# Designing a minibinder for an ABM domain-containing protein

A tryptophan, flanked by aspartates, is the landmark of this site on an ABM domain-containing protein. It lies in a strand, and neighboring helices complete the surface facing an 88-residue minibinder.

Target sequence: MYGTLARARVKPGKADELARVFEQNVELPEGSISVSVLRTDSDPDQVFITGVFASREAYQRNAASPEQDARFRRMRELLVADPEWHDGEVIFARHRAEAESRA

Starting binder: GKDYAVVTLSLDELIDFVEELLEDPDVEKYVLRIRPNGNGYQVILRKAEGPEPEYINIESLHVKVPLGDKAKEILKEILEVLRRKKAQ

Predicted structure:
Amino acid sequence: MYGTLARARVKPGKADELARVFEQNVELPEGSISVSVLRTDSDPDQVFITGVFASREAYQRNAASPEQDARFRRMRELLVADPEWHDGEVIFARHRAEAESRA
Amino acid sequence: GKDYAVVTLSLDELIDFVEELLEDPDVEKYVLRIRPNGNGYQVILRKAEGPEPEYINIESLHVKVPLGDKAKEILKEILEVLRRKKAQ
Repeated sequence: MYGTLARARVKPGKADELARVFEQNVELPEGSISVSVLRTDSDPDQVFITGVFASREAYQRNAASPEQDARFRRMRELLVADPEWHDGEVIFARHRAEAESRA
Repeated sequence: GKDYAVVTLSLDELIDFVEELLEDPDVEKYVLRIRPNGNGYQVILRKAEGPEPEYINIESLHVKVPLGDKAKEILKEILEVLRRKKAQ
């Protein structure tokens, strides 16, 4: 598994709007395992964004895609500056099985 | 195969890469994306797939630019910023 951890600062009060951009525009790309946006308790305008892909190749394919460029532009409009990006291999992860459909 | 390249480069490697692009006769066909990645830079080179918006924060080296007919001008500007960072 391969992905990124990005630190970003949203424009004042925009963290929930950022989460809605991810919710509305993300059918997960091919090979994506997870995406999360964490808003810190200490600073409600600070977020950490994670994206994890099944492989480096899947990560790279998404990174090179025009669709990802468009997703970044929508996200960037809500940020005060470019994110700090930290790309890397996931060397350990464990997830609980997801709940079945609720509908 | 692939219609794209994605690499992470050091500052020195990125300077060399941009210098090589300046000599590439097909460079105008590409979209170049650069962003910081920890202590290095993620660099993406792919074919343009029609008109695309650009994003350019050249002093921070967070760029996505269809190179086009101004490719040499854009690459020289990027190279100048990289060389300034190296000199610091």

Every structure and binding verdict here comes from computation, not experiment. Each step mutates the incumbent, the best design so far. Target residues are always marked as such; all others are the binder's.

## Step 1: Y4->I, R46->K, E52->A, P53->T

Q: Y4 rests on target Q60, R61 and A64, while R46 bonds to target A64's backbone and pairs with target D69. E52 sits near that aspartate, and P53 touches target R73. What does replacing them do?

A: Predicted affinity falls. T53 hydrogen-bonds to target D69, but I4 and A52 make no lasting contact and K46 only grazes target A64. Lost packing and bonds probably outweigh any relief of charge repulsion.

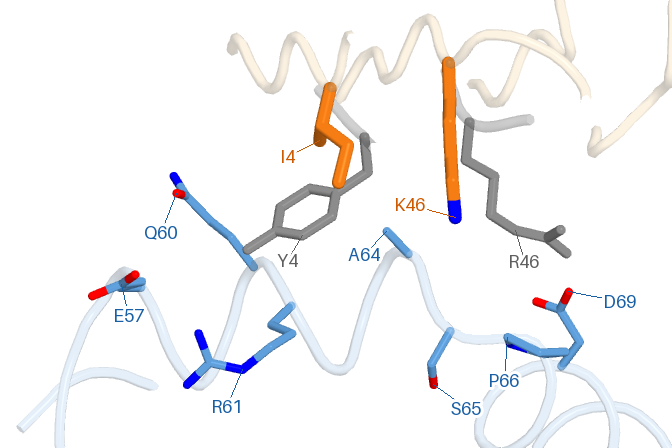
R46->K and Y4->I near target Q60, R61, A64 and D69, with old side chains gray, new ones orange and target residues blue. Dashes in these pictures mark polar contacts in a single prediction; a bond that most other predictions lack is treated as absent in the text.

## Step 2: G38->R

Q: Loop residue G38 hydrogen-bonds to target W85, backbone to backbone. Does its side chain matter?

A: The predicted loss is large, with no reliable binding pose. Glycine may permit a backbone shape or close approach that arginine cannot.

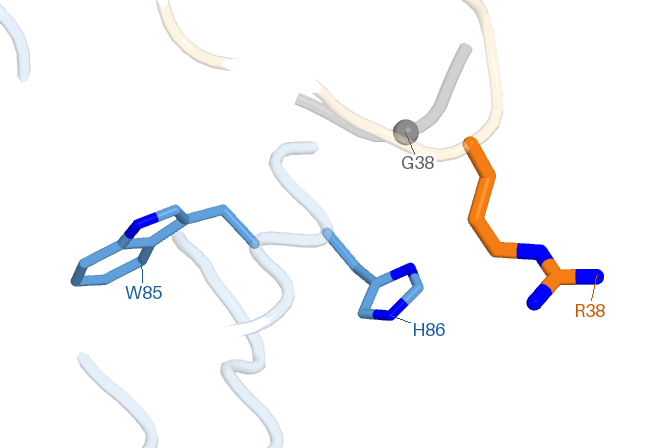
G38->R beside target W85 and H86.

## Step 3: R35->L, G38->H, Y55->F, K64->R

Q: R35 bonds to target Y59, lies against target W85 and pairs with target D87. G38 bonds to target W85, Y55 packs and bonds around target F72, R76 and D82, and K64 touches target D69. How do the replacements fare?

A: They are predicted to impair binding severely, leaving no trustworthy pose. Losing the R35 charge, the glycine or the Y55 hydroxyl could each contribute.

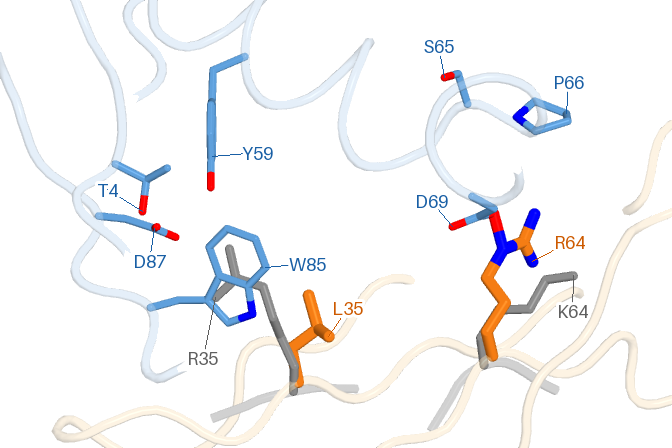
K64->R and R35->L near target Y59, D69, W85 and D87.

## Step 4: E49->V

Q: Loop residue E49 just brushes target P66. What about a nonpolar side chain?

A: Predicted affinity is essentially unchanged, so the incumbent stays. Valine also only brushes the proline, and H62 loses contact with target F72.

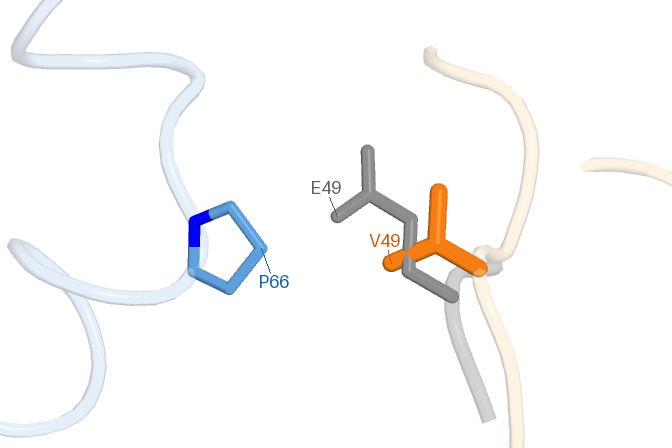
E49->V beside target P66.

## Step 5: Q42->L

Q: From its strand, Q42 hydrogen-bonds to target D87. What if it cannot?

A: The mutation is computed to be neutral and is not kept. Leucine hardly reaches the aspartate, suggesting that this bond is dispensable.

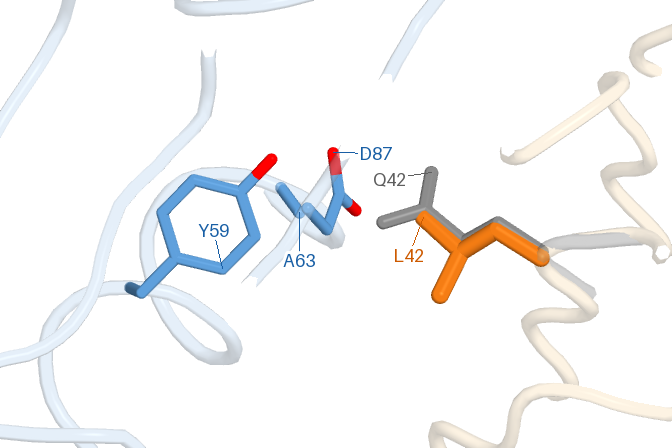
Q42->L near target Y59, A63 and D87.

## Step 6: R33->N, R35->L, Q42->E, K64->S

Q: R33 pairs with target D69, which K64 also touches, while R35 and Q42 engage target D87. What happens as these positions become more negative overall?

A: The set is predicted to destabilize the complex greatly, and no dependable pose emerges. Stripping positive charge opposite aspartates is a likely cause.

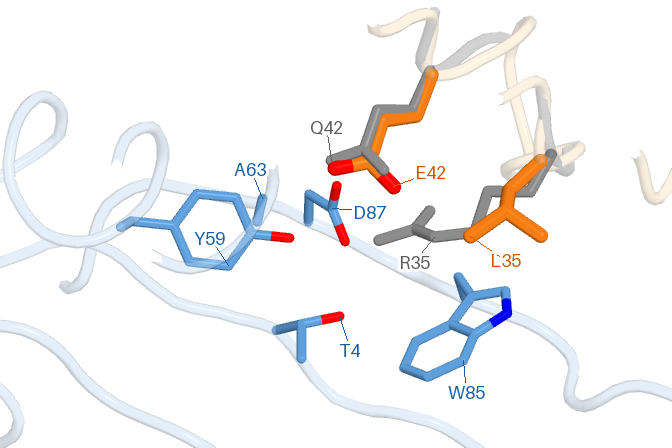
R35->L and Q42->E near target Y59, W85 and D87, overlaid on the incumbent's pose.

## Step 7: R35->Y, N37->D, Q42->L, E54->R

Q: R35, N37 and Q42 all engage target D87, while E54 has no regular partner. How does this combination do?

A: Predicted affinity falls sharply, with no convincing pose. Target D87 would lose its positive partner and gain an acidic neighbor, which may explain it.

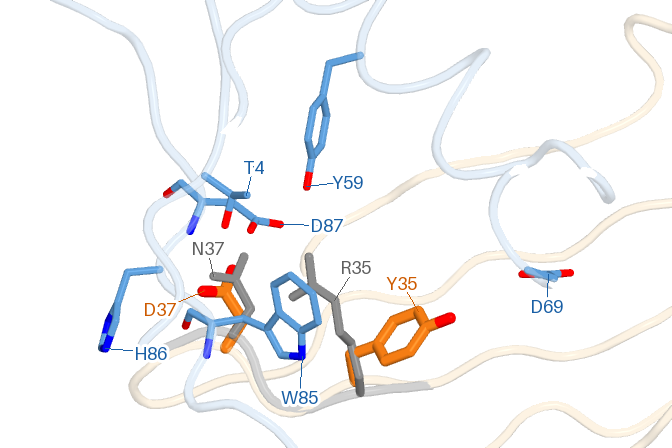
R35->Y and N37->D near target Y59, W85 and D87, overlaid on the incumbent's pose.

## Step 8: E20->K, Q42->M, E54->I, D69->E

Q: Of these binder residues, only Q42 has a steady partner, target D87. Does the balance shift?

A: Predicted binding holds about level, and the incumbent stands. M42 trades the hydrogen bond for packing against target A63; the others remain off the interface.

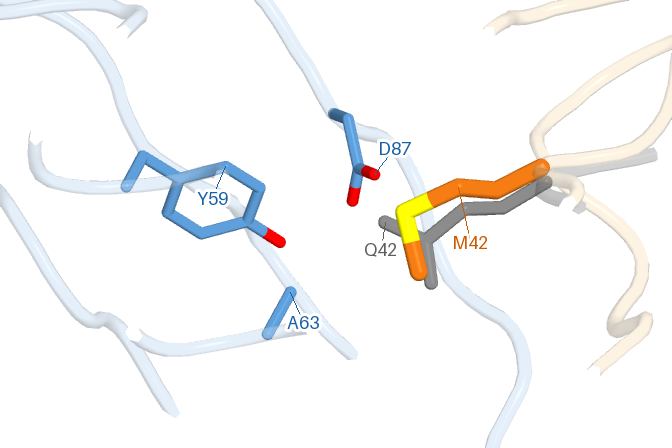
Q42->M near target Y59, A63 and D87.

## Step 9: P36->R, R46->W, P53->G, Y55->E

Q: P36 skims target W85, R46 holds target A64 and D69, P53 meets target R73, and Y55 spans target F72, R76 and D82. What follows?

A: The mutations are computed to be unfavorable. W46 still bonds to target A64 but forms no salt bridge, G53 scarcely touches target R73, and N57 releases target D82. E55 exchanges aromatic packing for likely repulsion from target D69.

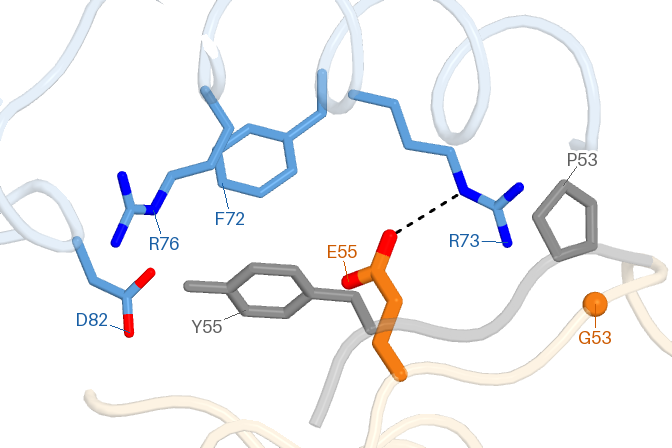
Y55->E and P53->G near target F72, R73, R76 and D82.

## Step 10: P36->Y, G38->M, Y55->D, H62->G

Q: P36 and G38 adjoin target W85, while Y55 and H62 both lean on target F72 and D82. Can the bulk be redistributed?

A: A large predicted loss results, without a credible pose. Removing the rings and crowding the glycine position are both plausible causes.

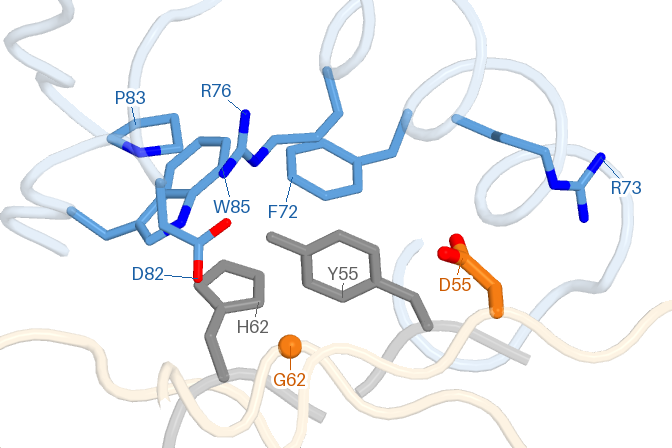
Y55->D and H62->G near target F72, R76, D82 and W85.

## Step 11: N37->R

Q: Loop residue N37 touches target D87 and bonds to its backbone. Does a positive charge suit this spot?

A: Arginine is predicted to impair binding severely, and no pose can be trusted. A compact fit against the target strand may matter more than charge here.

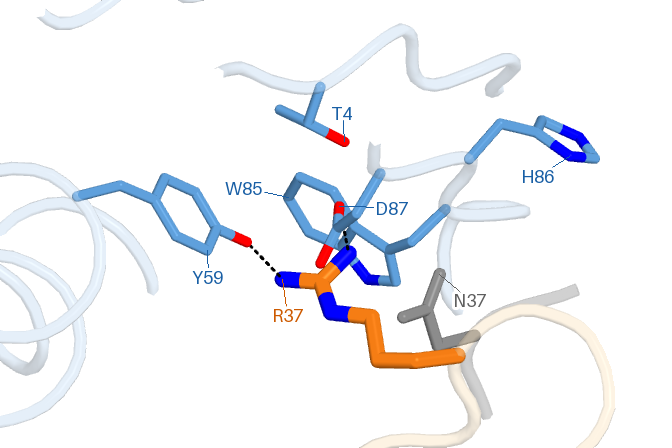
N37->R near target W85, H86 and D87.

## Step 12: R33->K

Q: Strand residue R33 forms a salt bridge with target D69. Is lysine equivalent?

A: Predicted affinity rises, making this the incumbent. K33 keeps the bridge, packs against that aspartate and bonds to target A63's backbone, while H62 gains contact with target W85. The smaller charged group may fit better.

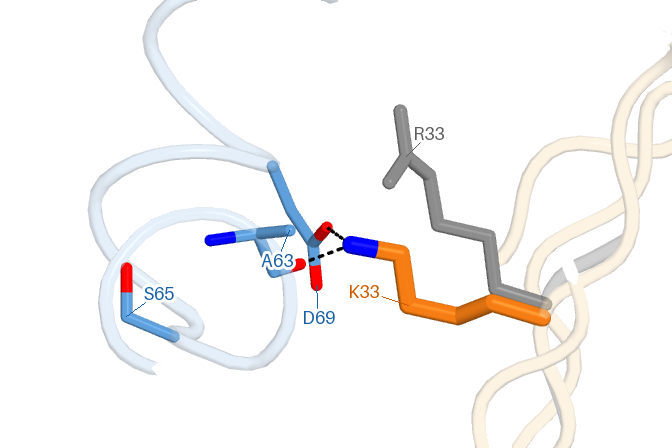
R33->K near target A63 and D69.

## Step 13: R35->L, P36->Y, H62->Y, K64->N

Q: R35 engages target Y59, W85 and D87, with P36 alongside. H62 contacts target F72, D82 and W85, and K64 now pairs with target D69. What do these swaps bring?

A: They are computed to be highly unfavorable, yielding no reliable pose. Every variant lacking R35 has behaved this way, though none changes it alone.

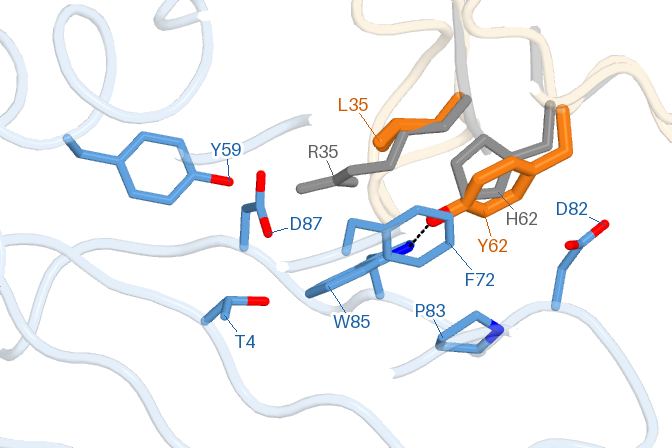
H62->Y and R35->L near target F72, D82, W85 and D87.

## Step 14: E28->P, Q42->M, I44->V, K76->R

Q: Q42 bonds to target D87, and strand neighbor I44 covers target A63 and A64. E28 and K76 have no steady partners. What is the net effect?

A: It is a predicted gain, and the whole set joins the incumbent. M42 takes over target A63, V44 keeps target A64, and P28 and R76 remain uninvolved. The nonpolar pair may share the alanine patch better, but no mutation earns individual credit.

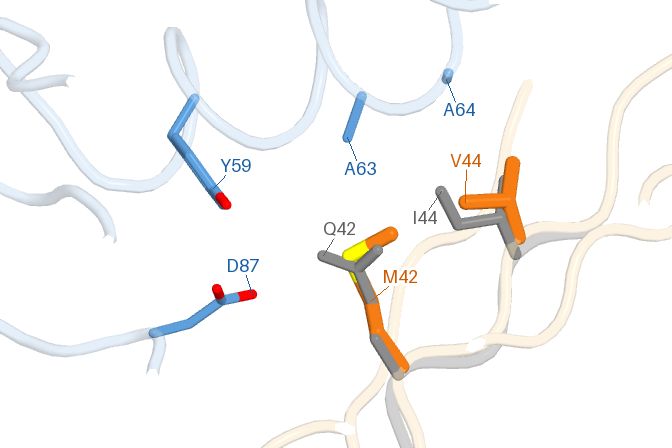
Q42->M and I44->V near target A63, A64 and D87.

## Step 15: V31->F, N39->S, E49->V, K64->H

Q: K64 pairs with target D69, whereas V31, N39 and E49 currently lack lasting contacts. How does this exchange turn out?

A: It is predicted to improve binding and becomes the incumbent. F31 packs against target D69, V49 against target P66, and H64 against target F72 while bonding to target D69. N37 now pairs backbones with target D87, and H62 bonds to target W85 but leaves target F72. Broader packing probably helps, although E49->V alone did little earlier.

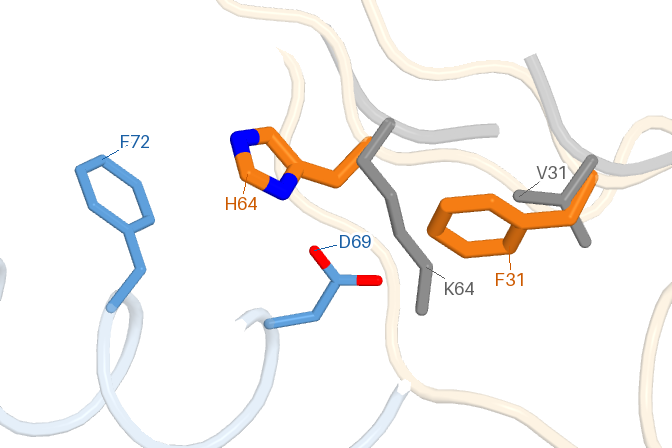
K64->H and V31->F near target D69 and F72.

## Step 16: K33->R, R46->W, P53->F, E54->S

Q: K33 and R46 pair with target D69 and bond to the backbone at target A63 and A64, respectively. P53 holds target R73, which E54 grazes. Is there room for larger groups?

A: Predicted affinity drops steeply. R33 retains lysine's bonds and F53 packs on target F72 and R73, but W46 merely rests against target A64. F31 and V49 also disengage, suggesting that losing R46 unsettles its surroundings.

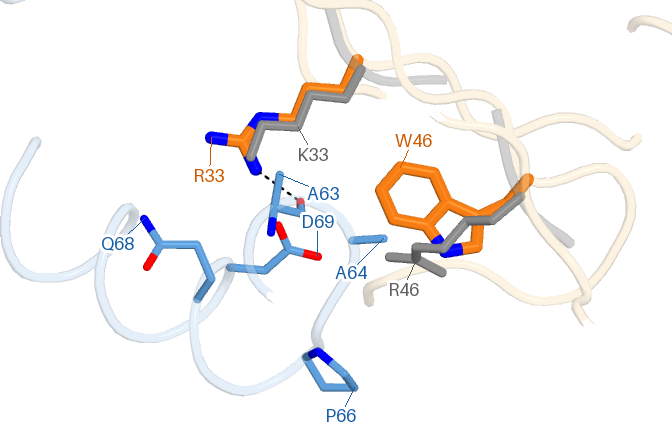
K33->R and R46->W near target A63, A64, P66 and D69.

## Step 17: P28->S, K29->E, F31->V, K33->R

Q: P28 and K29 lie off the interface, F31 covers target D69, and K33 binds target A63 and D69. What changes?

A: The complex is predicted to be greatly destabilized. R33 keeps lysine's bonds, but V31 loses contact. R46, Y55 and N57 give up interactions with target A64, F72 and D82, respectively, hinting at a shifted fit.

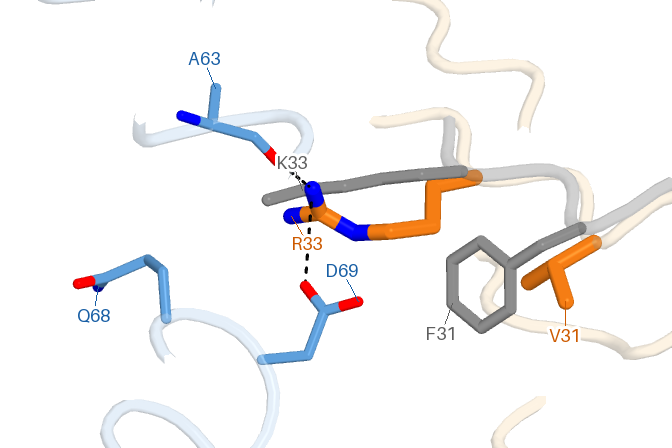
K33->R and F31->V near target A63, Q68 and D69.

## Step 18: K2->P, F31->V, K33->R, I58->K

Q: K2 pairs with target E57, and I58 has no steady partner. What if they change alongside F31 and K33, both facing target D69?

A: This is a predicted loss. P2 and V31 make no lasting contact, R46 loses its bond to target A64, and Y55 packs less. Since R33 reproduces lysine's bonds, contacts alone do not explain the preference for K33.

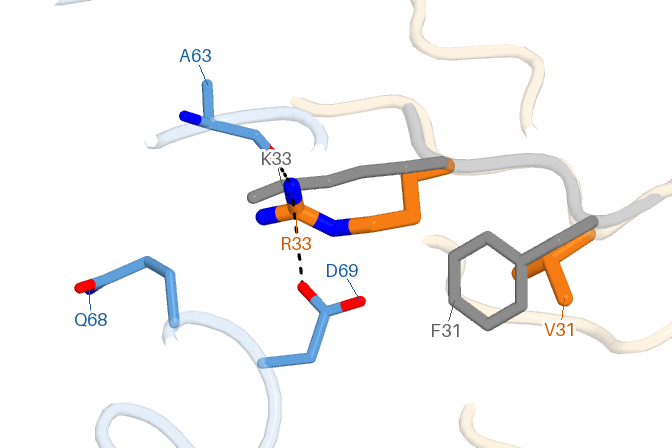
K33->R and F31->V beside target A63, Q68 and D69.

## Step 19: R46->A

Q: Strand residue R46 bonds to target A64's backbone, touches target P66 and pairs with target D69. How much does it contribute?

A: Its removal is computed to be strongly unfavorable. Alanine makes none of those contacts, and V49 and S60 lose packing against target P66 and D82. Arginine's reach and charge appear to anchor this region.

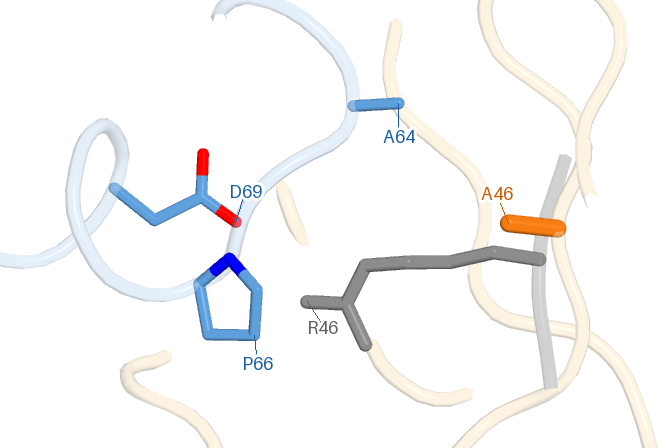
R46->A near target A64, P66 and D69.

## What this target wants

The best design comes from step 15 and includes the mutations of steps 12 and 14. Its modelled interface is confident, and its predicted binding far exceeds the start's.

Final binder: GKDYAVVTLSLDELIDFVEELLEDPDVPKYFLKIRPNGSGYMVVLRKAVGPEPEYINIESLHVHVPLGDKAKEILREILEVLRRKKAQ

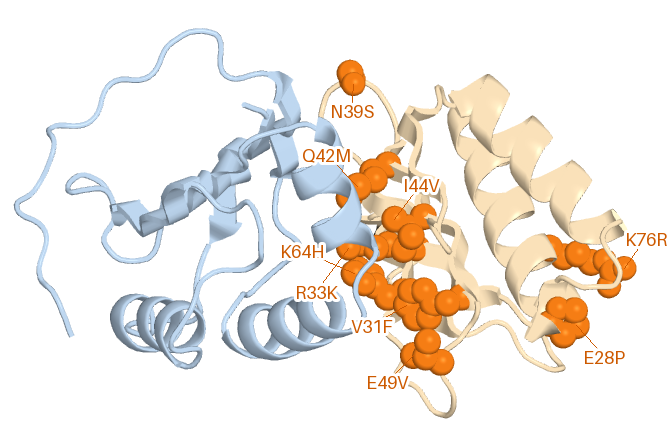
The final complex, with target pale blue, binder pale orange and side chains changed from the start as orange spheres.

The predictions favor positive side chains facing the target's aspartates: R46 and K33 at target D69, and probably R35 at target D87. Along the target's W85–D87 strand, they favor compact N37 and G38 making backbone hydrogen bonds.

Evidence from grouped mutations supports nonpolar M42 and V44 over the target's alanines, F31 and H64 around target D69, and Y55 and H62 near target F72, D82 and W85. Position 42 tolerates losing its hydrogen bond.

The predictions argue against bulk at 37 or 38, replacing R46, and stripping positive charge from the binding face. Less directly, they also discourage an acid at 55.